# A nanobody at the surface of a peptidyl-prolyl isomerase

The target was a peptidyl-prolyl cis-trans isomerase from Pseudomonadota.

Target sequence: MKPTPATPPTPSTPSTPSTSAAPERAPTVGRDSYLTLHYSLSDVDKTDYVSTFDLSPATLQMGSGQLAETLEACLIGMAAGERRVFELAAEDAFGPHNPRLIERIARSALPAEVELKVNSLIEFSSPDGAGDFAGFLRELTESSATFDFNHPLAGKPVRFEVHIIAIM

Starting nanobody, numbered sequentially along its chain: QLQLQESGPGLVKPSETLSLTCTVSGGSIIFDFSLWSWIRQPPGKGLEWIGHILGTSLTEYNPSLKNRVTISVDTSKNQFSLKLSSVTAADTAVYYCARNAGPGEGSDSRGQGTLVTVSS

Backbone model:
Amino acid sequence: MKPTPATPPTPSTPSTPSTSAAPERAPTVGRDSYLTLHYSLSDVDKTDYVSTFDLSPATLQMGSGQLAETLEACLIGMAAGERRVFELAAEDAFGPHNPRLIERIARSALPAEVELKVNSLIEFSSPDGAGDFAGFLRELTESSATFDFNHPLAGKPVRFEVHIIAIM
Amino acid sequence: QLQLQESGPGLVKPSETLSLTCTVSGGSIIFDFSLWSWIRQPPGKGLEWIGHILGTSLTEYNPSLKNRVTISVDTSKNQFSLKLSSVTAADTAVYYCARNAGPGEGSDSRGQGTLVTVSS
């Protein structure tokens, strides 16, 4: 004689209790994590310096020195499966361009047998045997050559895209 | 500590392609973002820059060699390679691979070099 009341609709999404199991909580990237990831590093116009997205994922040991510390810092706290884009100013990437690393050298002080071309890397030997070093020829006049000894990405903002595949 | 080691044939016939590989250990080509370079020293002459690669795709080559040079990276093996086509006796040299990072970024590193002779 009593009608069976209709079961009220239950929100279906929050009733899946398997997410309460503590041992399956996704780990996050820490200072010593071993990762499998995809990433790209590109300029502000999205022209890649490197990308793994069309290749096999890379592996990274956090804290090993493989990756610059400023880029590693971006990864701290990311979860497996997470994908982020970091747009970094030069000071947060490879540092500012340092004008003290630009040297103007008289052409008479350069080896005569070496052809000097702008945007070529020119190697120098120390006359006291302290070692070799290299600089990019940026400007060439009749009397002088201007070399840049900065890191190639110094002073450049970068786009760092990351997709964490696994944390091991 | 970073180590670089050249490998490849020591003898190449004229008109063929010179092919060398640099194996990098103690560091990572794709994470380092330094310049990964090839240089050479012909007998009795100074060092000559051949070219470099940054990352996997940003290459620059010595303008006098540009049409004959390819530098590439194998990310799975942490190696970068040189191909120099159409060689002549003038290409006989000791070939070095190098990491060029700039003065404040740690020391530049160079492999021990490998002699390549182009026999006529």

All structures and binding effects described here were predicted by computation, and none was measured in a laboratory.

## CDR2 and the strand around target Y49

The first step was G55F, in the binder's CDR2, where the glycine only grazed target Y49 and V50. The variant was far less likely to bind, by the model, and the starting design remained the running best. No reliable pose emerged for it. The neighboring binder residue, T56, paired its backbone with target Y49, so the loop probably lay too close to that strand to admit a ring.

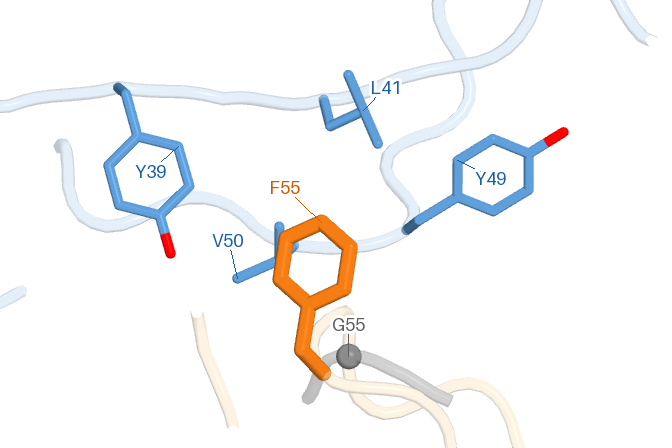
G55F laid onto the earlier pose, with the old residue in gray, the new one in orange and target Y39, L41, Y49 and V50 in blue. Only one of the repeated predictions is pictured each time, with dashes for its possible hydrogen bonds; the discussion ignores those that don't recur across predictions.

S57K replaced a CDR2 serine that hydrogen-bonded to the backbone of target D48 and Y49. Predicted affinity rose, and the mutation was carried forward. The lysine lay against both residues, formed a salt bridge with D48 and made a backbone-to-backbone hydrogen bond with Y49. Its long, positively charged side chain seemed to suit an acid next to an aromatic ring, although the salt bridge did not persist in later models.

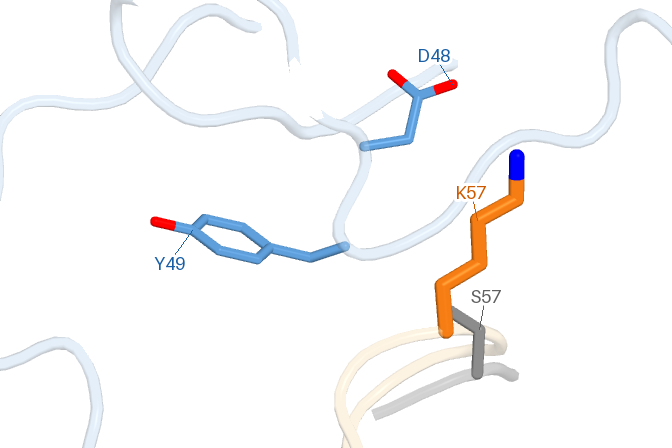
S57K beside target D48 and Y49.

## The CDR1 and CDR3 loops

In CDR1, F31I changed a phenylalanine that rested on target Y39, A58, T59, L60, Q66 and L67. The variant was predicted to bind more tightly and became the running best. Isoleucine covered less of the patch, keeping Y39, L60 and Q66, but its neighbors adjusted. Binder I30 reached target T52, and binder F33 gained target Y49 and L153 while losing a backbone hydrogen bond to H151. A smaller hydrophobic side chain may have let the whole loop settle more comfortably.

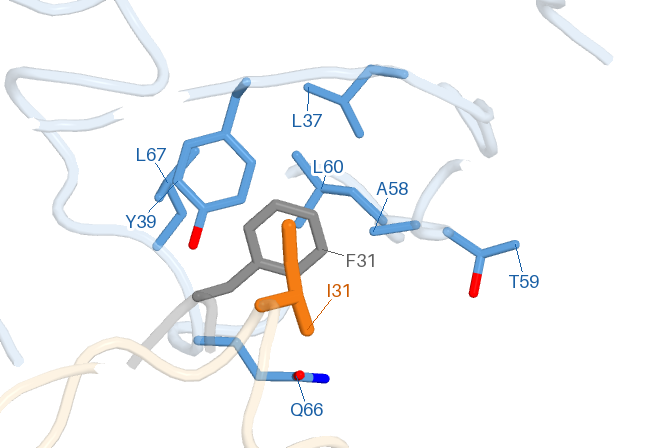
F31I among target L37, Y39, A58, T59, L60, Q66 and L67.

G106P altered a CDR3 glycine whose backbone hydrogen-bonded to that of target D132. The mutation was predicted to destabilize the complex and was dropped. Proline touched target D132 and F133, but the hydrogen bond was gone. Proline has no amide hydrogen to donate and also restricts the backbone, and either property could have accounted for the loss.

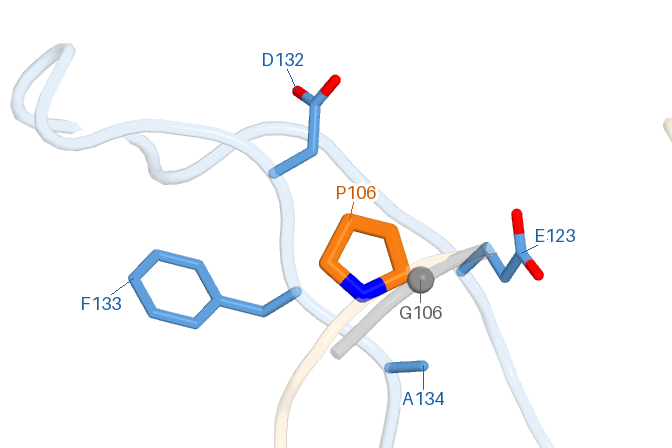
G106P near target E123, D132, F133 and A134.

## The charged side chains of CDR2

The next step combined K57H with A101Y. Binder K57 lay along target D48 and Y49, whereas A101, in CDR3, had no steady partner. The pair was predicted to bind worse, and neither mutation was kept. Histidine still touched D48 and Y49 but lacked the backbone hydrogen bond to Y49, and the new tyrosine merely brushed target H151. CDR1 packing shifted too. Weaker strand pairing was a plausible cause, though the two mutations were not tested separately.

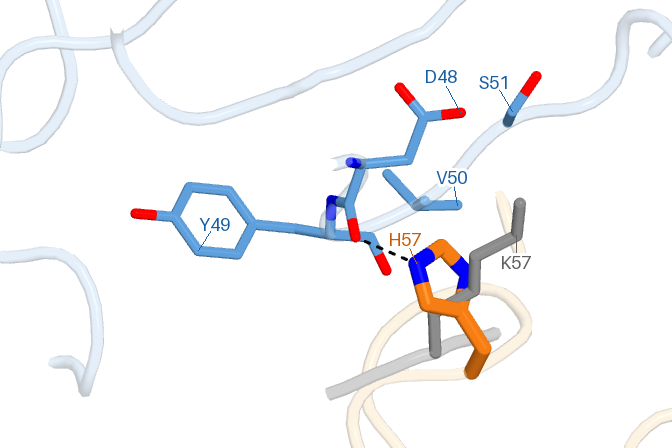
K57H with target D48, Y49, V50 and S51.

E60K reversed the charge of a CDR2 glutamate that leaned on target F136. Predicted affinity fell sharply, so the running best retained E60. Lysine preserved the F136 contact but placed its positive charge close to target R138. Repulsion was the likely reason: the side chain that had suited an acidic neighbor at position 57 met a basic one here.

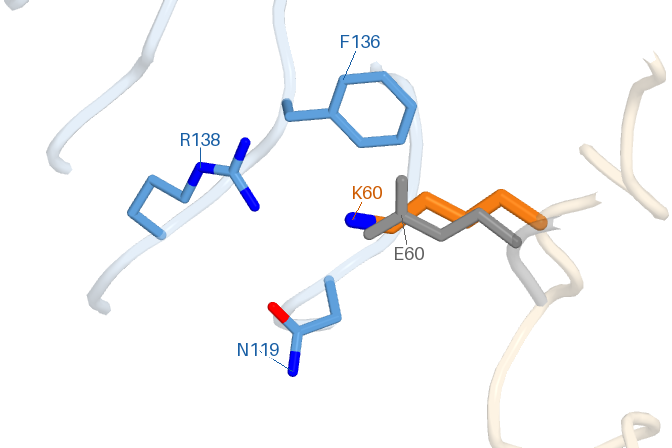
E60K near target N119, F136 and R138.

## The pocket at target F94 and the loop around target H151

F33I changed the CDR1 phenylalanine that sat among target L41, Y49, V50, F94 and L153. The variant was predicted to bind about as well as the running best and was not adopted. Isoleucine exchanged those partners for target L67. Meanwhile, binder I31 gained target A58 and L67, and binder S28 gained a backbone hydrogen bond to target Q66. These additions may have offset the lost ring packing.

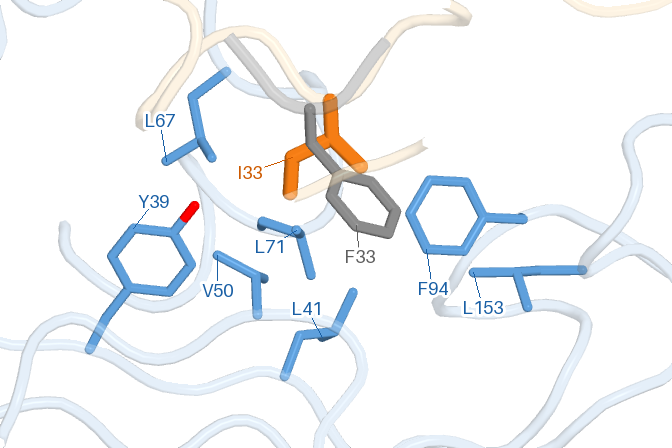
F33I among target Y39, L41, V50, L67, L71, F94 and L153.

In CDR3, P103H replaced a proline that rested against target H151. This variant was predicted to bind much more weakly and was set aside. Histidine touched target L101 and paired its backbone with target F149, but farther away binder F33 and K57 both lost their packing against target Y49. The polar ring may have found its new partners at the expense of the fit elsewhere.

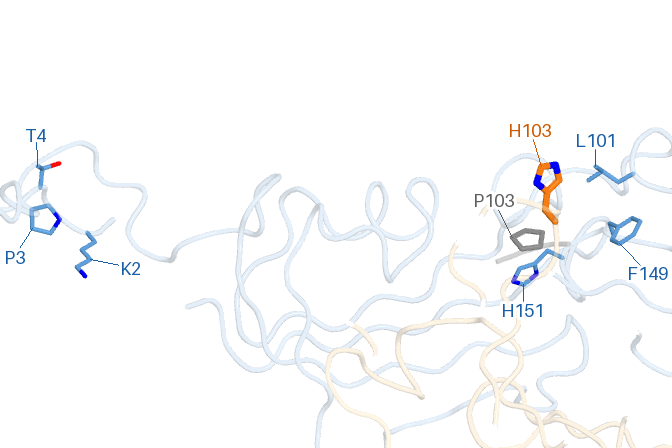
P103H with target L101, F149 and H151, and the N-terminal K2, P3 and T4.

T59P and P103F were then made together. Binder T59, in CDR2, had no lasting contact with the target, while P103 lay on target H151. The combination was predicted to stabilize the complex, and both mutations entered the running best. P59 likewise had no steady partner, but F103 spread across target L121, F136, F149, N150 and P152. Backbone hydrogen bonds from binder G104 and G106 to target A134 and D132, respectively, were lost. The ring looked well matched to this mostly nonpolar surface, and proline might have stiffened CDR2, but this step could not assign the gain to either.

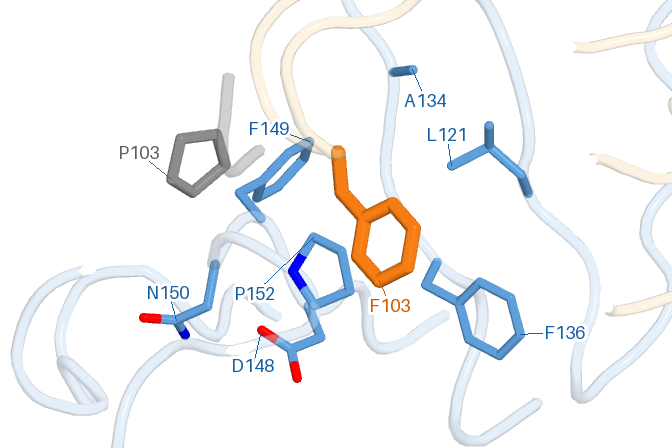
P103F, with the old binder laid onto the new pose, among target L121, F136, F149, N150 and P152.

F33Y added a hydroxyl to the CDR1 ring lodged among target L41, Y49, V50, F94 and L153. By the model, the variant was far less likely to bind, and F33 stayed. Tyrosine kept L41 and F94 but traded the others for target L67 and L71. Since isoleucine had been tolerated despite losing contacts, the trouble probably lay in the hydroxyl, which lengthens the side chain and is costly to bury in a nonpolar pocket.

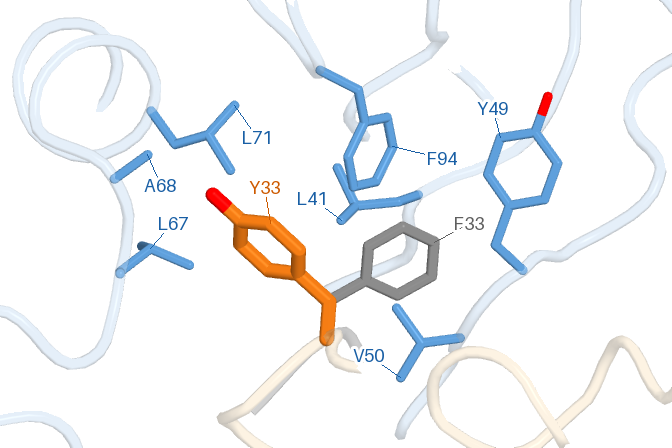
F33Y among target L41, Y49, V50, L67, L71 and F94.

## The flank of CDR3 and the turn of CDR2

D108S removed a negative charge from a CDR3 position with no steady target contact. Predicted affinity was essentially unchanged, and the running best kept its aspartate. Serine found no partner either. Binder G104 regained its backbone hydrogen bond with target A134, to no evident benefit. The side chain at 108 seemed to matter little to recognition.

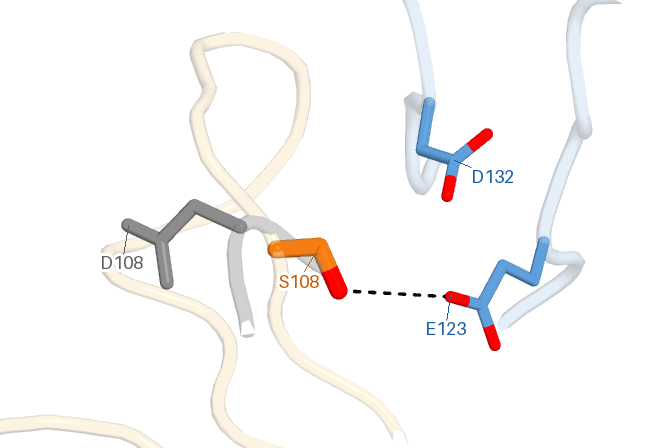
D108S with target E123 and D132.

G55W put tryptophan in place of the CDR2 glycine that skimmed target Y49 and V50. The variant was predicted to bind far worse and was discarded. As with phenylalanine, the model could not place the binder with confidence, leaving no new contacts to interpret. Both results suggested a lack of room for a large ring, or a backbone shape that favored glycine. Small replacements were not tried.

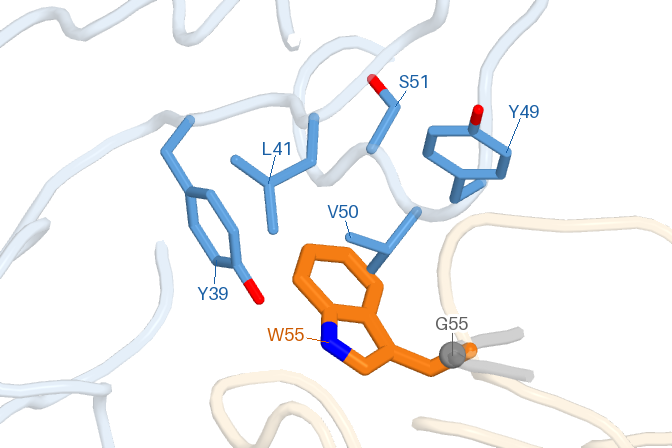
G55W laid onto the earlier pose beside target Y39, L41, Y49, V50 and S51.

## The patches at target Y39 and F136

I31T changed the CDR1 isoleucine then touching target Y39, A58, L60 and Q66. The mutation was predicted to destabilize the complex greatly, so I31 remained. Threonine hydrogen-bonded to the backbone of Q66 but gave up the packing, and binder F33 slipped off target Y49 and L153. With isoleucine favored over both phenylalanine and threonine, this patch appeared to prefer a medium-sized nonpolar group, for which a hydrogen bond was a poor substitute.

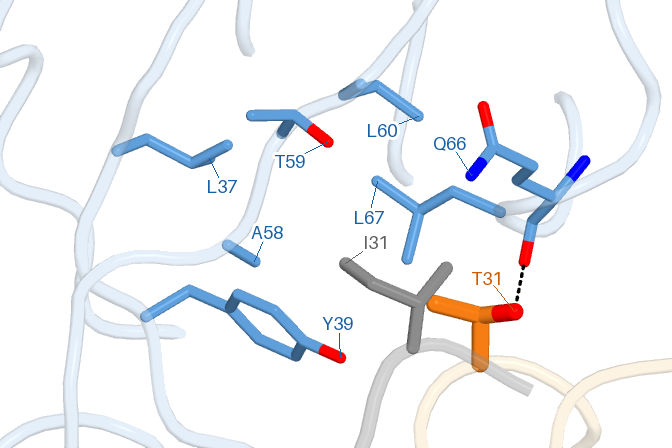
I31T among target Y39, A58, L60, Q66 and L67.

F103P restored the original proline, removing the ring that covered target L121, F136, F149, N150 and P152. The variant was about as likely to bind, by the model, and the running best kept F103. Proline touched target N150, H151 and P152, while binder G104 and G106 recovered their backbone hydrogen bonds to target A134 and D132. Ring packing and backbone pairing thus seemed roughly interchangeable. Because binder P59 was still present, the result also hinted that T59P had contributed to the earlier gain, in a way its contacts did not explain.

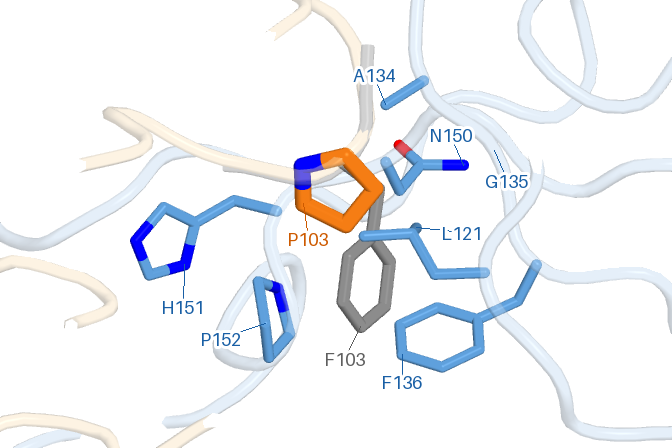
F103P with target L121, A134, F136, N150, H151 and P152.

The following step paired K57S with F103P, taking the lysine away from target D48 and Y49 and the ring from the patch around target F136. The variant was predicted to bind more weakly and was not kept. Serine still hydrogen-bonded to Y49 and lay against it, but had no contact with D48. Proline rested on target H151, and binder T56 lost target V50. As F103P alone had made little difference, the decline pointed to K57S, in agreement with the earlier gain from lysine.

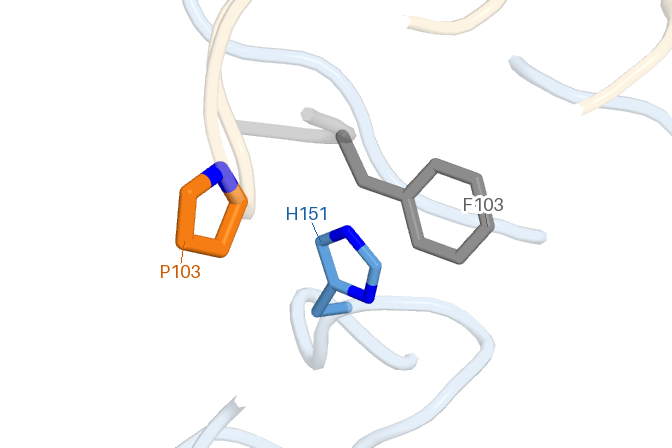
F103P beside target H151, with the old binder laid onto the new pose.

## The contacts at target E123 and L153

S107T added a methyl group to a CDR3 serine that hydrogen-bonded to target E123 through both backbone and side chain. Predicted affinity held about level, and serine stayed in the running best. Threonine maintained the side-chain bond but not the backbone one, while binder G104 paired again with target A134. The hydroxyl common to both residues probably sufficed for this acidic partner.

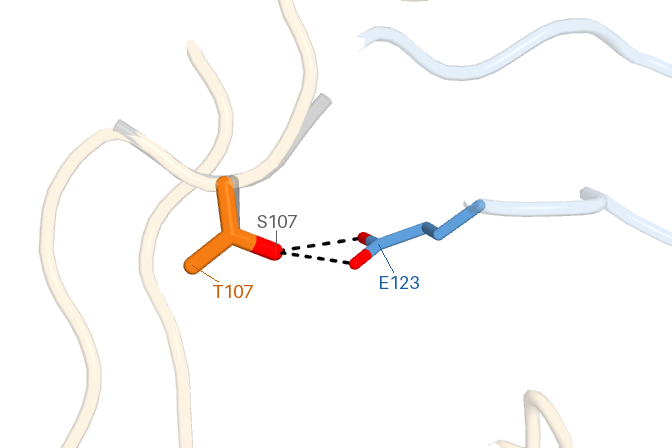
S107T beside target E123.

L54F enlarged a CDR2 leucine that sat against target L153. The variant was predicted to bind much worse and was rejected. Phenylalanine reached target Y49 and H151 as well as L153. However, binder F33 lost Y49 and L153 and moved toward target Y39, L67 and L71, and binder T56 lost target V50. The new ring apparently competed with F33 for the same surface, so its extra contacts may have reflected crowding.

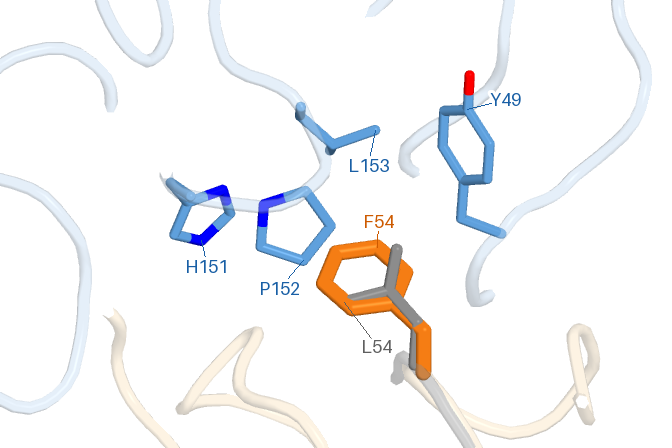
L54F among target Y49, H151, P152 and L153.

L54K exchanged the same leucine, with its contact to target L153, for a charged side chain. Predicted affinity fell steeply, and L54 was retained. No dependable pose was obtained, so contacts could not explain the result. A likely cause was the cost of stripping water from a charge in nonpolar surroundings. Together with L54F, this suggested a site selective for both size and hydrophobicity.

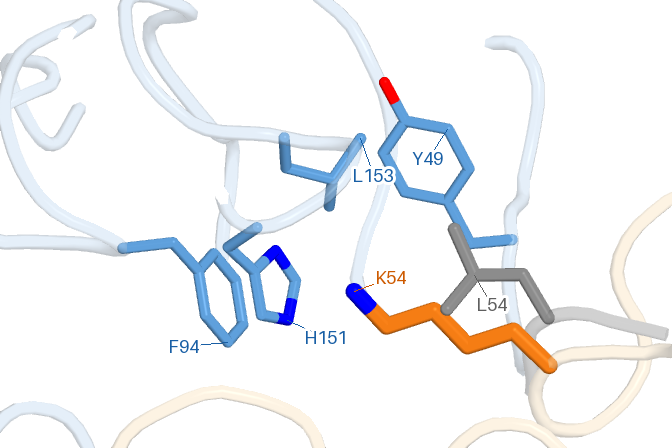
L54K laid onto the earlier pose near target Y49, F94, H151 and L153.

## The interface as a whole

The best design overall carried F31I, S57K, T59P and P103F. It was predicted to bind far more tightly than the starting nanobody, and its interface was modelled with confidence.

Final sequence: QLQLQESGPGLVKPSETLSLTCTVSGGSIIIDFSLWSWIRQPPGKGLEWIGHILGTKLPEYNPSLKNRVTISVDTSKNQFSLKLSSVTAADTAVYYCARNAGFGEGSDSRGQGTLVTVSS

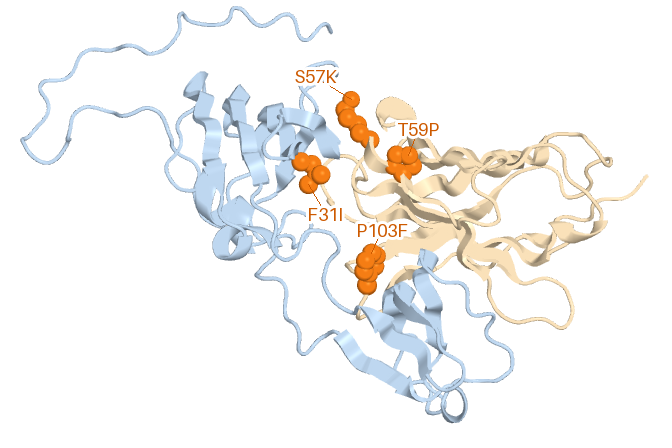
The whole final complex, with the target in pale blue, the binder in pale orange and the side chains that differ from the start as orange spheres.

The predictions favored nonpolar side chains of closely matched size at the center of the interface. These were isoleucine at binder position 31 against target Y39 and L60, phenylalanine at 33 in the pocket around target L41 and F94, and leucine at 54 against target L153. Isoleucine was also tolerated at 33. Along the target's Y49 strand, they favored glycine at binder position 55, backbone pairing through 56 and 57, and lysine at 57 beside target D48. Glutamate was preferred to lysine at 60, near target R138.

In CDR3, the predictions favored glycine over proline at 106, accepted serine or threonine at 107 facing target E123, and did not distinguish aspartate from serine at 108. With proline at binder position 59, either phenylalanine or proline served at 103. They weighed most heavily against aromatic bulk at 54 and 55, against the polar replacements tried at 31, 33 and 103, and against lysine at 54 or 60. A new contact was no assurance of better predicted binding, especially when it displaced a neighbor that already fitted.